Client: A proline sits on a helical face of my target, a Pseudomonas immunity protein, and several loops of my nanobody gather around it. I want to know what this site asks of a binder.

The target: MSIVEQIVKNESVEDVLTLFALNKGLPSLDMMFSRYRREVIISGEFLRVYRRLFDEGVLAPGDNIIAAKGPNWKEPKFLSDKRYAV

The starting nanobody, numbered straight along its chain: EVQLVESGGGLVQPGGSLRLSCTTSTSGFSIAAVGWYRQAPGKQRELVASIFGSGLPLYADSMKGRFTISRDNARNTVFLEMNNLTTEDTAVYYCNAKVEIRSWNLENYWGQGTQVTVSS

The two are predicted to dock like this:
Amino acid sequence: MSIVEQIVKNESVEDVLTLFALNKGLPSLDMMFSRYRREVIISGEFLRVYRRLFDEGVLAPGDNIIAAKGPNWKEPKFLSDKRYAV
Amino acid sequence: EVQLVESGGGLVQPGGSLRLSCTTSTSGFSIAAVGWYRQAPGKQRELVASIFGSGLPLYADSMKGRFTISRDNARNTVFLEMNNLTTEDTAVYYCNAKVEIRSWNLENYWGQGTQVTVSS
């Protein structure tokens, strides 16, 4: 099981997007959830959380279609805890 | 091999409607998104609408419900329904496919473009 698969399956949609939206556009993020956690797409949670992260200032518009850190961005706990790094 | 075949452009009067079609063949590669971009003379190419592999549609803000994107999975065809057209919609419309050729890497493929002209 890849690191990406482990993160998508185990962490909140909010935390996954807070990290991965900084270097992946919506089509890639949609594909990640469609491949590993399809219920997040079907329920509408994916787009709802993505939009909320911009509304709350966690993410901000960046260059092209890739988001930048917003003023309220915080490192997700799984990253600061190094759950997936040796 | 990725192939895109576009159709449906032409000349219409203001207030009219057109439907564009884009049929894709990807030789088994996963499609992350298929969509439409347009370019008017002297302007930059801009997104009109896109539909993701999941079926989720995305529209540019300026399209405000006049355009509808949809997909026929059985025919690998994406449609753009354009309604209430104005002269500002005159442009070459390009189909774009974002295809995963290498793991998590998307390649852009473009159609030849189809002219849409809105003129009295």

Consultant: That proline is P27. Around it the target offers hydrophobic L26, M31, M32 and L47, acidic D30, and basic K24 and R35. All structures and outcomes here are computed, not measured, with each effect resting on how a predicted interface is rated. Mutations are always in the nanobody, and each variant is compared with its parent, the best design so far.

Client: Take L58→R + K98→L + W104→F. L58 in CDR2 grazes the target's L26. In CDR3, K98 rests on P27, and W104 lies against M31, M32, R35 and Y36. Is predicted binding lost?

Consultant: Yes, it declines. The variant has no reliable docked position, so contacts cannot say which mutation is responsible.

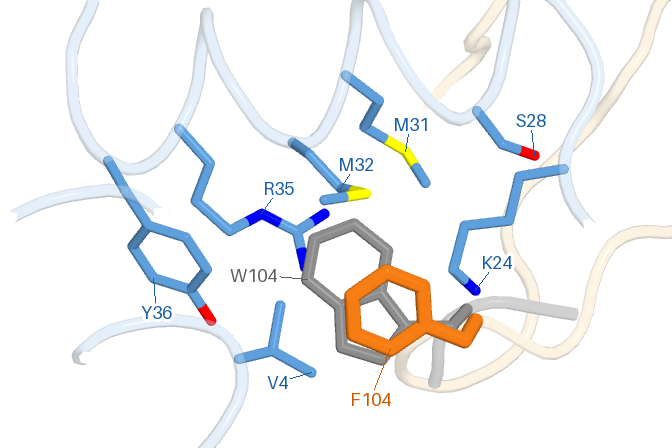
W104→F laid onto the parent's pose near M31, M32, R35 and Y36, with the old side chain gray, the new one orange and target residues blue. Here and below, any dashes link polar atoms that lie close in one sampled model; the description keeps to bonds found in a majority of the models.

Client: L56→I + W104→F, where L56 in CDR2 touches the target's F46 and L47: good or bad for predicted binding?

Consultant: Very good, and this becomes the parent. I56 keeps only L47. F104 keeps the tryptophan's partners, adds V4 and K24, and makes a backbone hydrogen bond to S28. The smaller ring may seat better, though the two mutations share the credit.

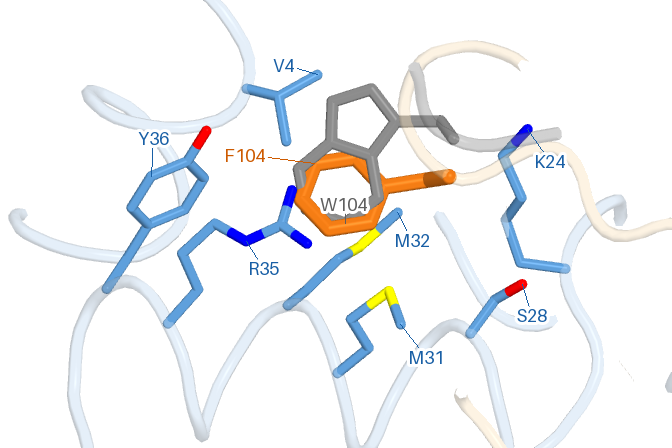
W104→F among the target's V4, K24, S28, M31, M32, R35 and Y36.

Client: Next is S30→T + A32→G + I56→L. In CDR1, S30 brushes the target's M31 and R35, and A32 meets P27 and M31; I56 touches L47. Where does it land?

Consultant: Far below the parent in the predictions, with no dependable pose. Undoing the isoleucine could matter, but so could either CDR1 change.

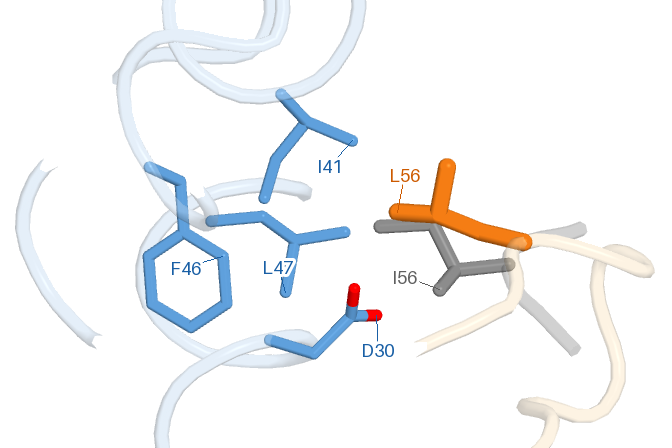
I56→L near the target's D30, I41, F46 and L47.

Client: S54 in CDR2 hydrogen-bonds to the target's D30. Is binding expected to suffer with S54→H?

Consultant: Yes, severely, and the complex becomes uncertain. A small hydroxyl suits a nearby carboxylate; histidine's ring is probably too bulky to bond from the same spot.

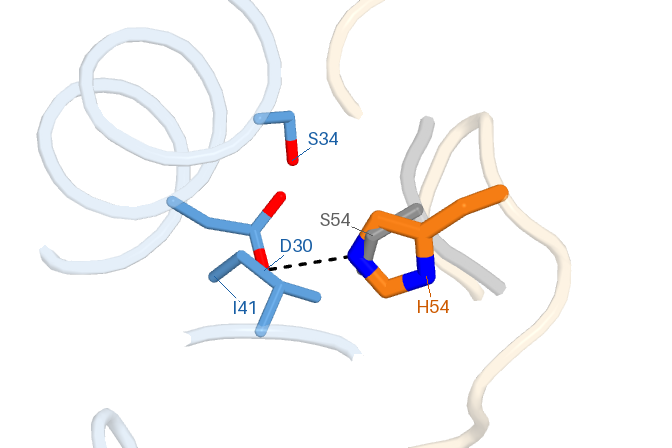
S54→H beside the target's D30, S34 and I41.

Client: I31 in CDR1 skims the target's M31, while E100 in CDR3 touches M31 and forms a salt bridge with R35. Does I31→F + E100→M help or hurt?

Consultant: It hurts predicted binding badly, leaving no trustworthy pose. Methionine cannot pair with arginine's charge, a plausible cost, though the larger residue at 31 may contribute.

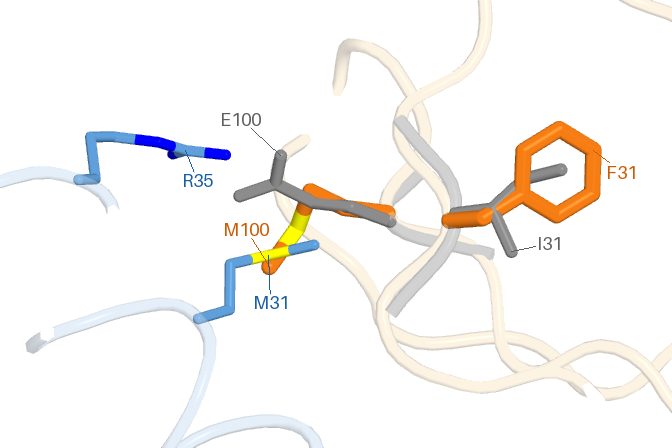
E100→M and I31→F laid onto the parent's pose by the target's M31 and R35.

Client: G53 in CDR2 only just reaches the target's D30. How does G53→S compare with the parent?

Consultant: On par in predicted binding, so the parent stays. Serine also merely brushes D30, apparently fitting without adding anything useful.

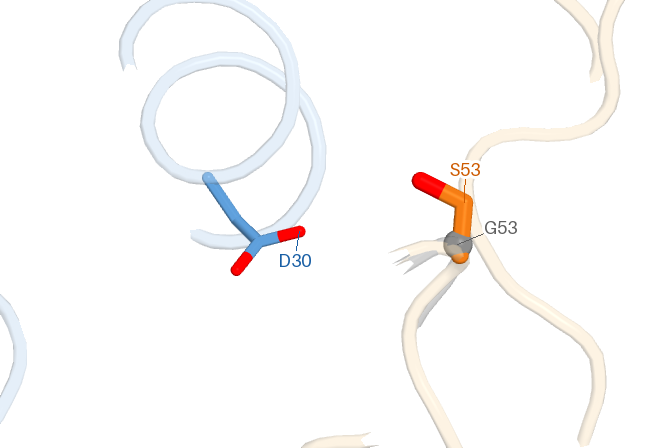
G53→S next to the target's D30.

Client: K98 rests on the target's P27, and L106 in CDR3 on P27 and S28. Does K98→A + L106→F cost any binding?

Consultant: A great deal, by prediction, and no clear pose emerges. Shortening one neighbor of the proline while enlarging another may spoil the fit around it.

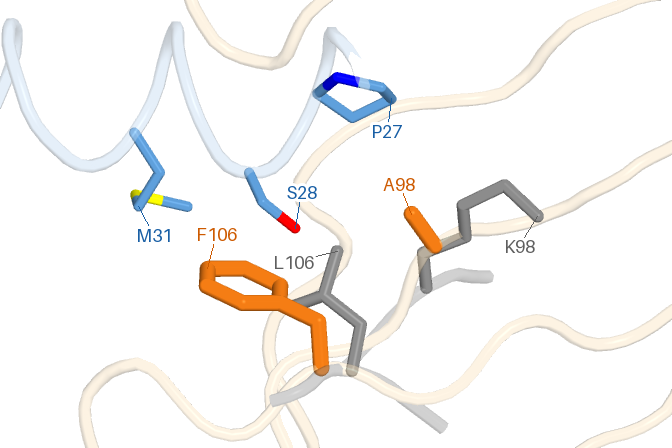
L106→F and K98→A around the target's P27, S28 and M31.

Client: F52 in CDR2 covers the target's L26, P27 and D30. Is F52→L good or bad?

Consultant: Good for predicted binding, and it is carried forward. Leucine keeps the same partners. S54 adds a backbone hydrogen bond to D30 and L58 settles against L26, though A32 loses M31. Less bulk probably lets CDR2 sit closer.

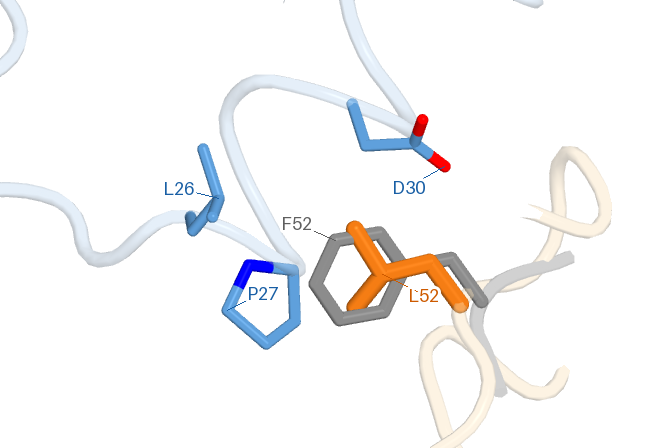
F52→L against the target's L26, P27 and D30.

Client: Now L52→F + I56→Q + K98→R. L52 meets the target's L26, P27 and D30, I56 meets L47, and K98 meets P27. Above or below the parent?

Consultant: Far below, as modelled. Each new residue keeps those partners, but S54's backbone bond and L58's contact with L26 disappear. That fits phenylalanine holding CDR2 away again, although the other mutations may add to the drop.

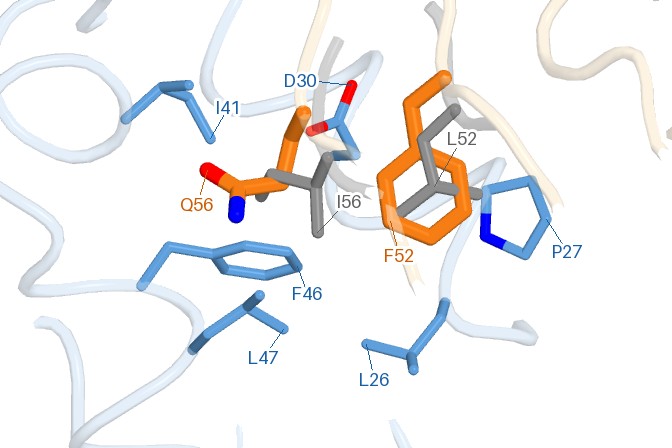
L52→F and I56→Q near the target's L26, P27, D30, F46 and L47.

Client: L52→R + G53→H + L58→W changes the leucine over the target's L26, P27 and D30, the glycine skimming D30, and the leucine on L26. Does predicted binding fall?

Consultant: Yes, steeply, and the nanobody finds no convincing placement. Every replacement is larger, so crowding is a reasonable guess.

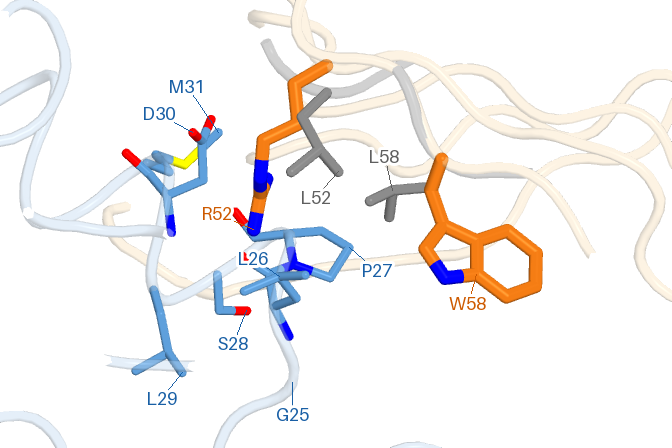
L52→R and L58→W laid onto the parent's pose by the target's L26, P27 and D30.

Client: A32 touches the target's P27, and S54 holds D30 through side chain and backbone. Is A32→F + S54→R favorable or unfavorable?

Consultant: Strongly unfavorable in the model, with the pose unresolved. Arginine can pair with aspartate in principle, but it is probably too long here, and phenylalanine may crowd the proline.

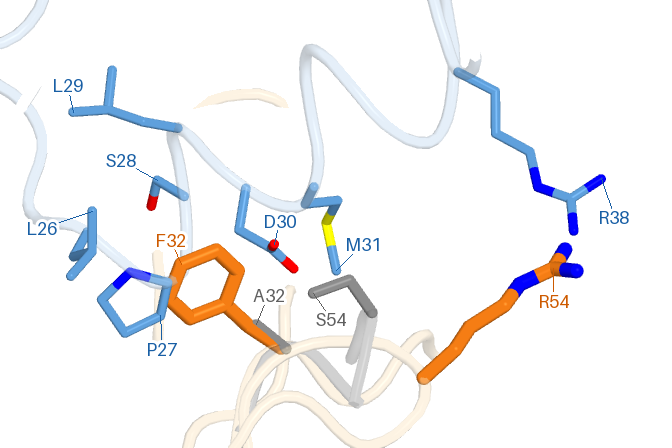
S54→R and A32→F laid onto the parent's pose near the target's P27, D30 and M31.

Client: E100 touches the target's M31 and pairs with R35. F104 contacts V4, M31, M32, R35 and Y36, with backbone bonds to K24 and S28. Where does E100→L + F104→L fall?

Consultant: Far beneath the parent in predicted binding. L100 keeps M31 but has no salt bridge. L104 touches only K24 and M32, retaining the S28 bond. K98 also loses P27, and N105 its hydrogen bond to K24. Hydrophobicity alone seems no substitute for the charge and the ring.

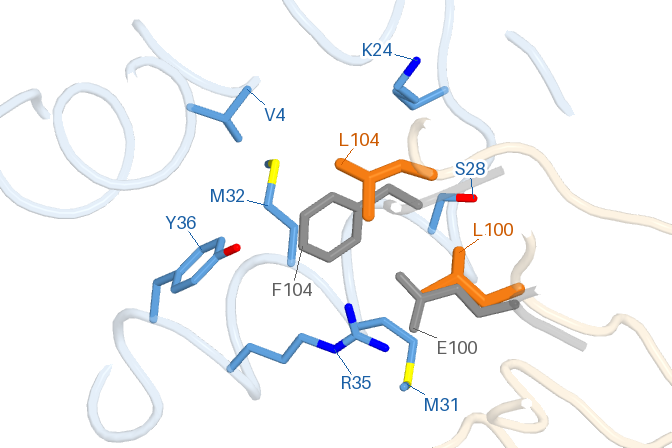
F104→L and E100→L among the target's K24, S28, M31, M32, R35 and Y36.

Client: A33 in CDR1 sits on the target's P27, S54 bonds to D30, and L106 touches P27 and S28. Is binding lost with A33→V + S54→R + L106→N?

Consultant: Yes, the predicted loss is large, and no firm pose remains. Position 54 is again suspect, but valine's branching or a polar asparagine beside the proline could also hurt.

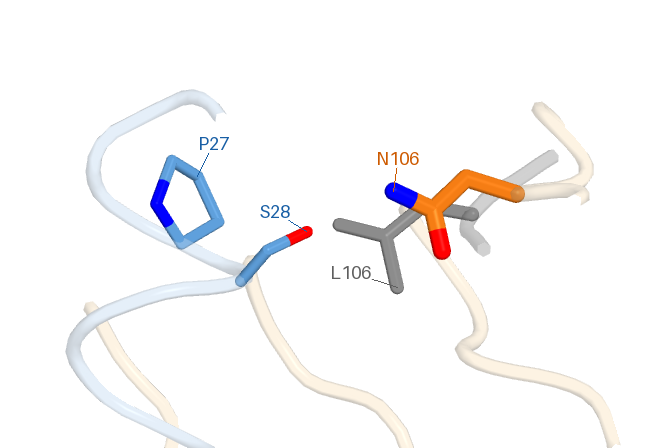
L106→N laid onto the parent's pose by the target's P27 and S28.

Client: S54→R + K98→F replaces the serine on the target's D30 and the lysine on P27. Good or bad?

Consultant: Very bad for expected binding, again without a credible pose. Since every replacement of S54 so far accompanies a large drop, this says little about phenylalanine at 98.

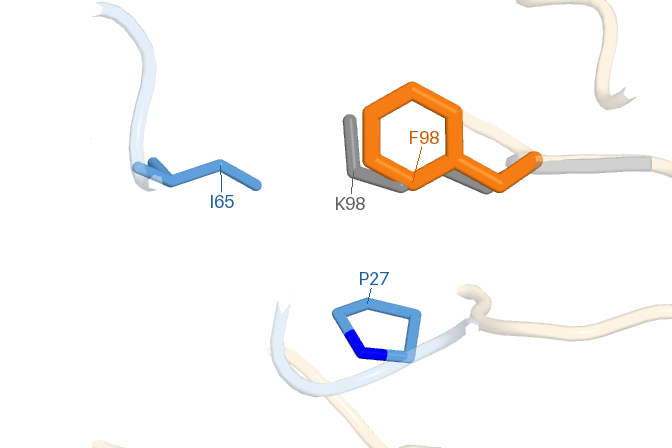
K98→F laid onto the parent's pose near the target's P27 and I65.

Client: And K98→W alone, at that same contact with P27? Where does it stand?

Consultant: Far below the parent, computationally. The nanobody shifts, W98 meets the target's L47 instead of P27, and L58 loses L26. In this parent, the large ring seems to lack room by the proline.

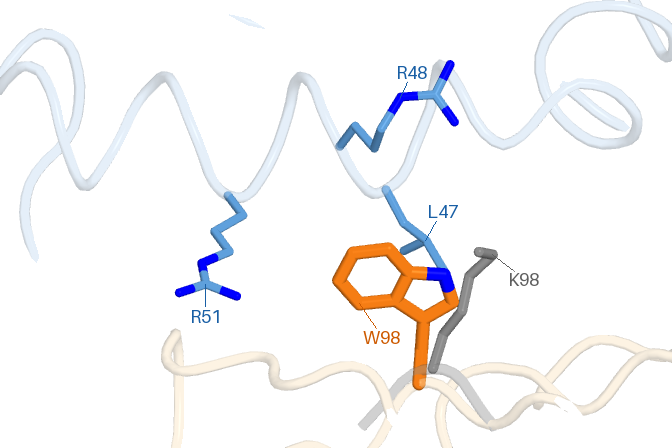
K98→W with the old binder laid onto the new pose, near the target's L47, R48 and R51.

Client: Consider A32→V + S54→Q + F104→W. A32 touches the target's P27, S54 bonds to D30, and F104 fills the patch around M31, M32 and Y36. Does modelled binding weaken?

Consultant: Yes, greatly, and the docking is uncertain. All the replacements add bulk at close contacts, but their effects cannot be separated.

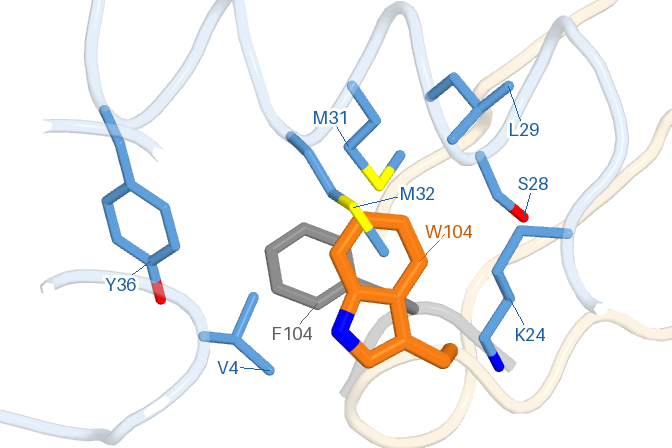
F104→W laid onto the parent's pose among the target's V4, K24, M31, M32 and Y36.

Client: A32 rests on the target's P27, and N105 in CDR3 hydrogen-bonds to K24. Is A32→G + N105→D a benefit or a cost?

Consultant: A predicted benefit, giving a new parent. D105 forms a salt bridge with K24, while G32 only grazes P27 and M31. K98 now reaches I65, and L106 reaches M31. The charge pair, the extra room or both may be responsible.

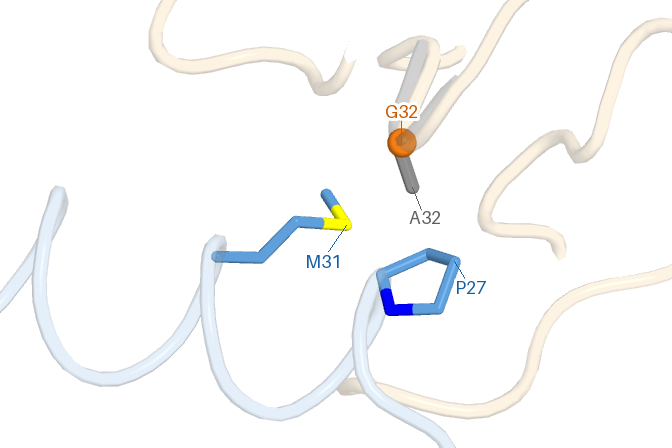
A32→G beside the target's P27 and M31.

Client: Try F29→R + A33→S + K98→W. F29 in CDR1 has no lasting target contact, A33 touches P27, and K98 touches P27 and I65. How does it place?

Consultant: Above the parent in predicted binding, so all are kept. S33 stays on P27, W98 lies against P27 and I65, and R29 makes no consistent contact. S30 now touches M31 and hydrogen-bonds to R35, and L58 moves from L26 to L47. Tryptophan hurt on its own earlier, so its surroundings seem to matter. G32 may leave it room, but no variant isolates that.

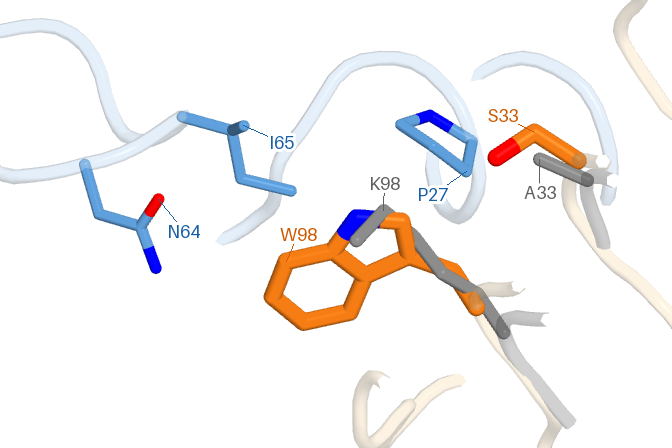
K98→W and A33→S near the target's P27, N64 and I65.

Client: L52 still spans the target's L26, P27 and D30. Is predicted binding lost with L52→V?

Consultant: Yes, it declines. Valine keeps P27 and D30 but misses L26. L58 swings back from L47 to L26, I56 picks up L47, and S30 loses its contact with M31. Valine appears too short where phenylalanine appears too bulky.

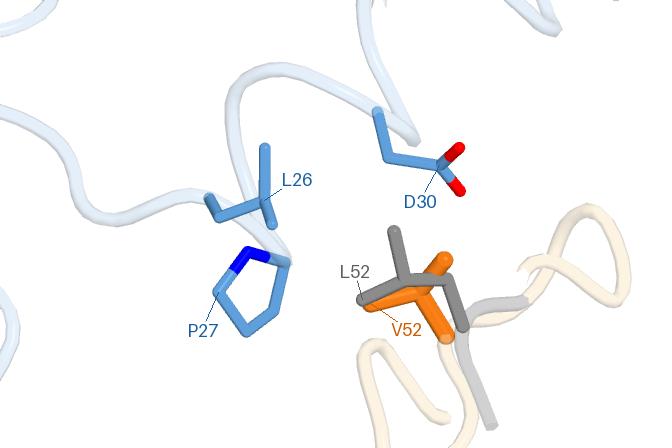
L52→V by the target's L26, P27 and D30.

Client: Which design comes out best overall?

Consultant: The one carrying F29→R + A32→G + A33→S + F52→L + L56→I + K98→W + W104→F + N105→D. Its modelled interface is confident, and its predicted binding is far better than that of the starting nanobody.

Its sequence: EVQLVESGGGLVQPGGSLRLSCTTSTSGRSIGSVGWYRQAPGKQRELVASILGSGIPLYADSMKGRFTISRDNARNTVFLEMNNLTTEDTAVYYCNAWVEIRSFDLENYWGQGTQVTVSS

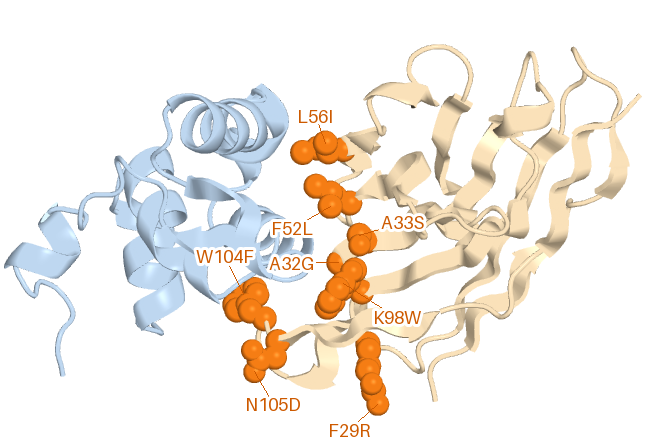
The final complex, with the target pale blue, the binder pale orange and side chains that differ from the start as orange spheres.

Client: So what does this target want from a binder?

Consultant: The predictions favor a close fit around the target's P27, made by the binder's S33, L52, W98 and L106. Position 52 does best with leucine, long enough to reach L26 without an aromatic ring's bulk. Tryptophan at 98 spans P27 and I65, but is favored only alongside the other late mutations, which include small residues at 32 and 33. On the target's patch of V4, M31, M32 and Y36, the better designs carry phenylalanine at 104, and the binder's L58 supplies hydrophobic contact with L47.

Around that core, the predictions favor matched polar partners: a small serine at 54 for the target's D30, glutamate at 100 and serine at 30 for R35, and aspartate at 105 for K24. They argue against enlarging position 54, crowding CDR2, trading the acid at 100 for a hydrophobic residue, or adding bulk beside the proline without room for it. Much of this comes from combined mutations, so the clearest single-position evidence concerns 52, 54 and the risk of enlarging 98 alone.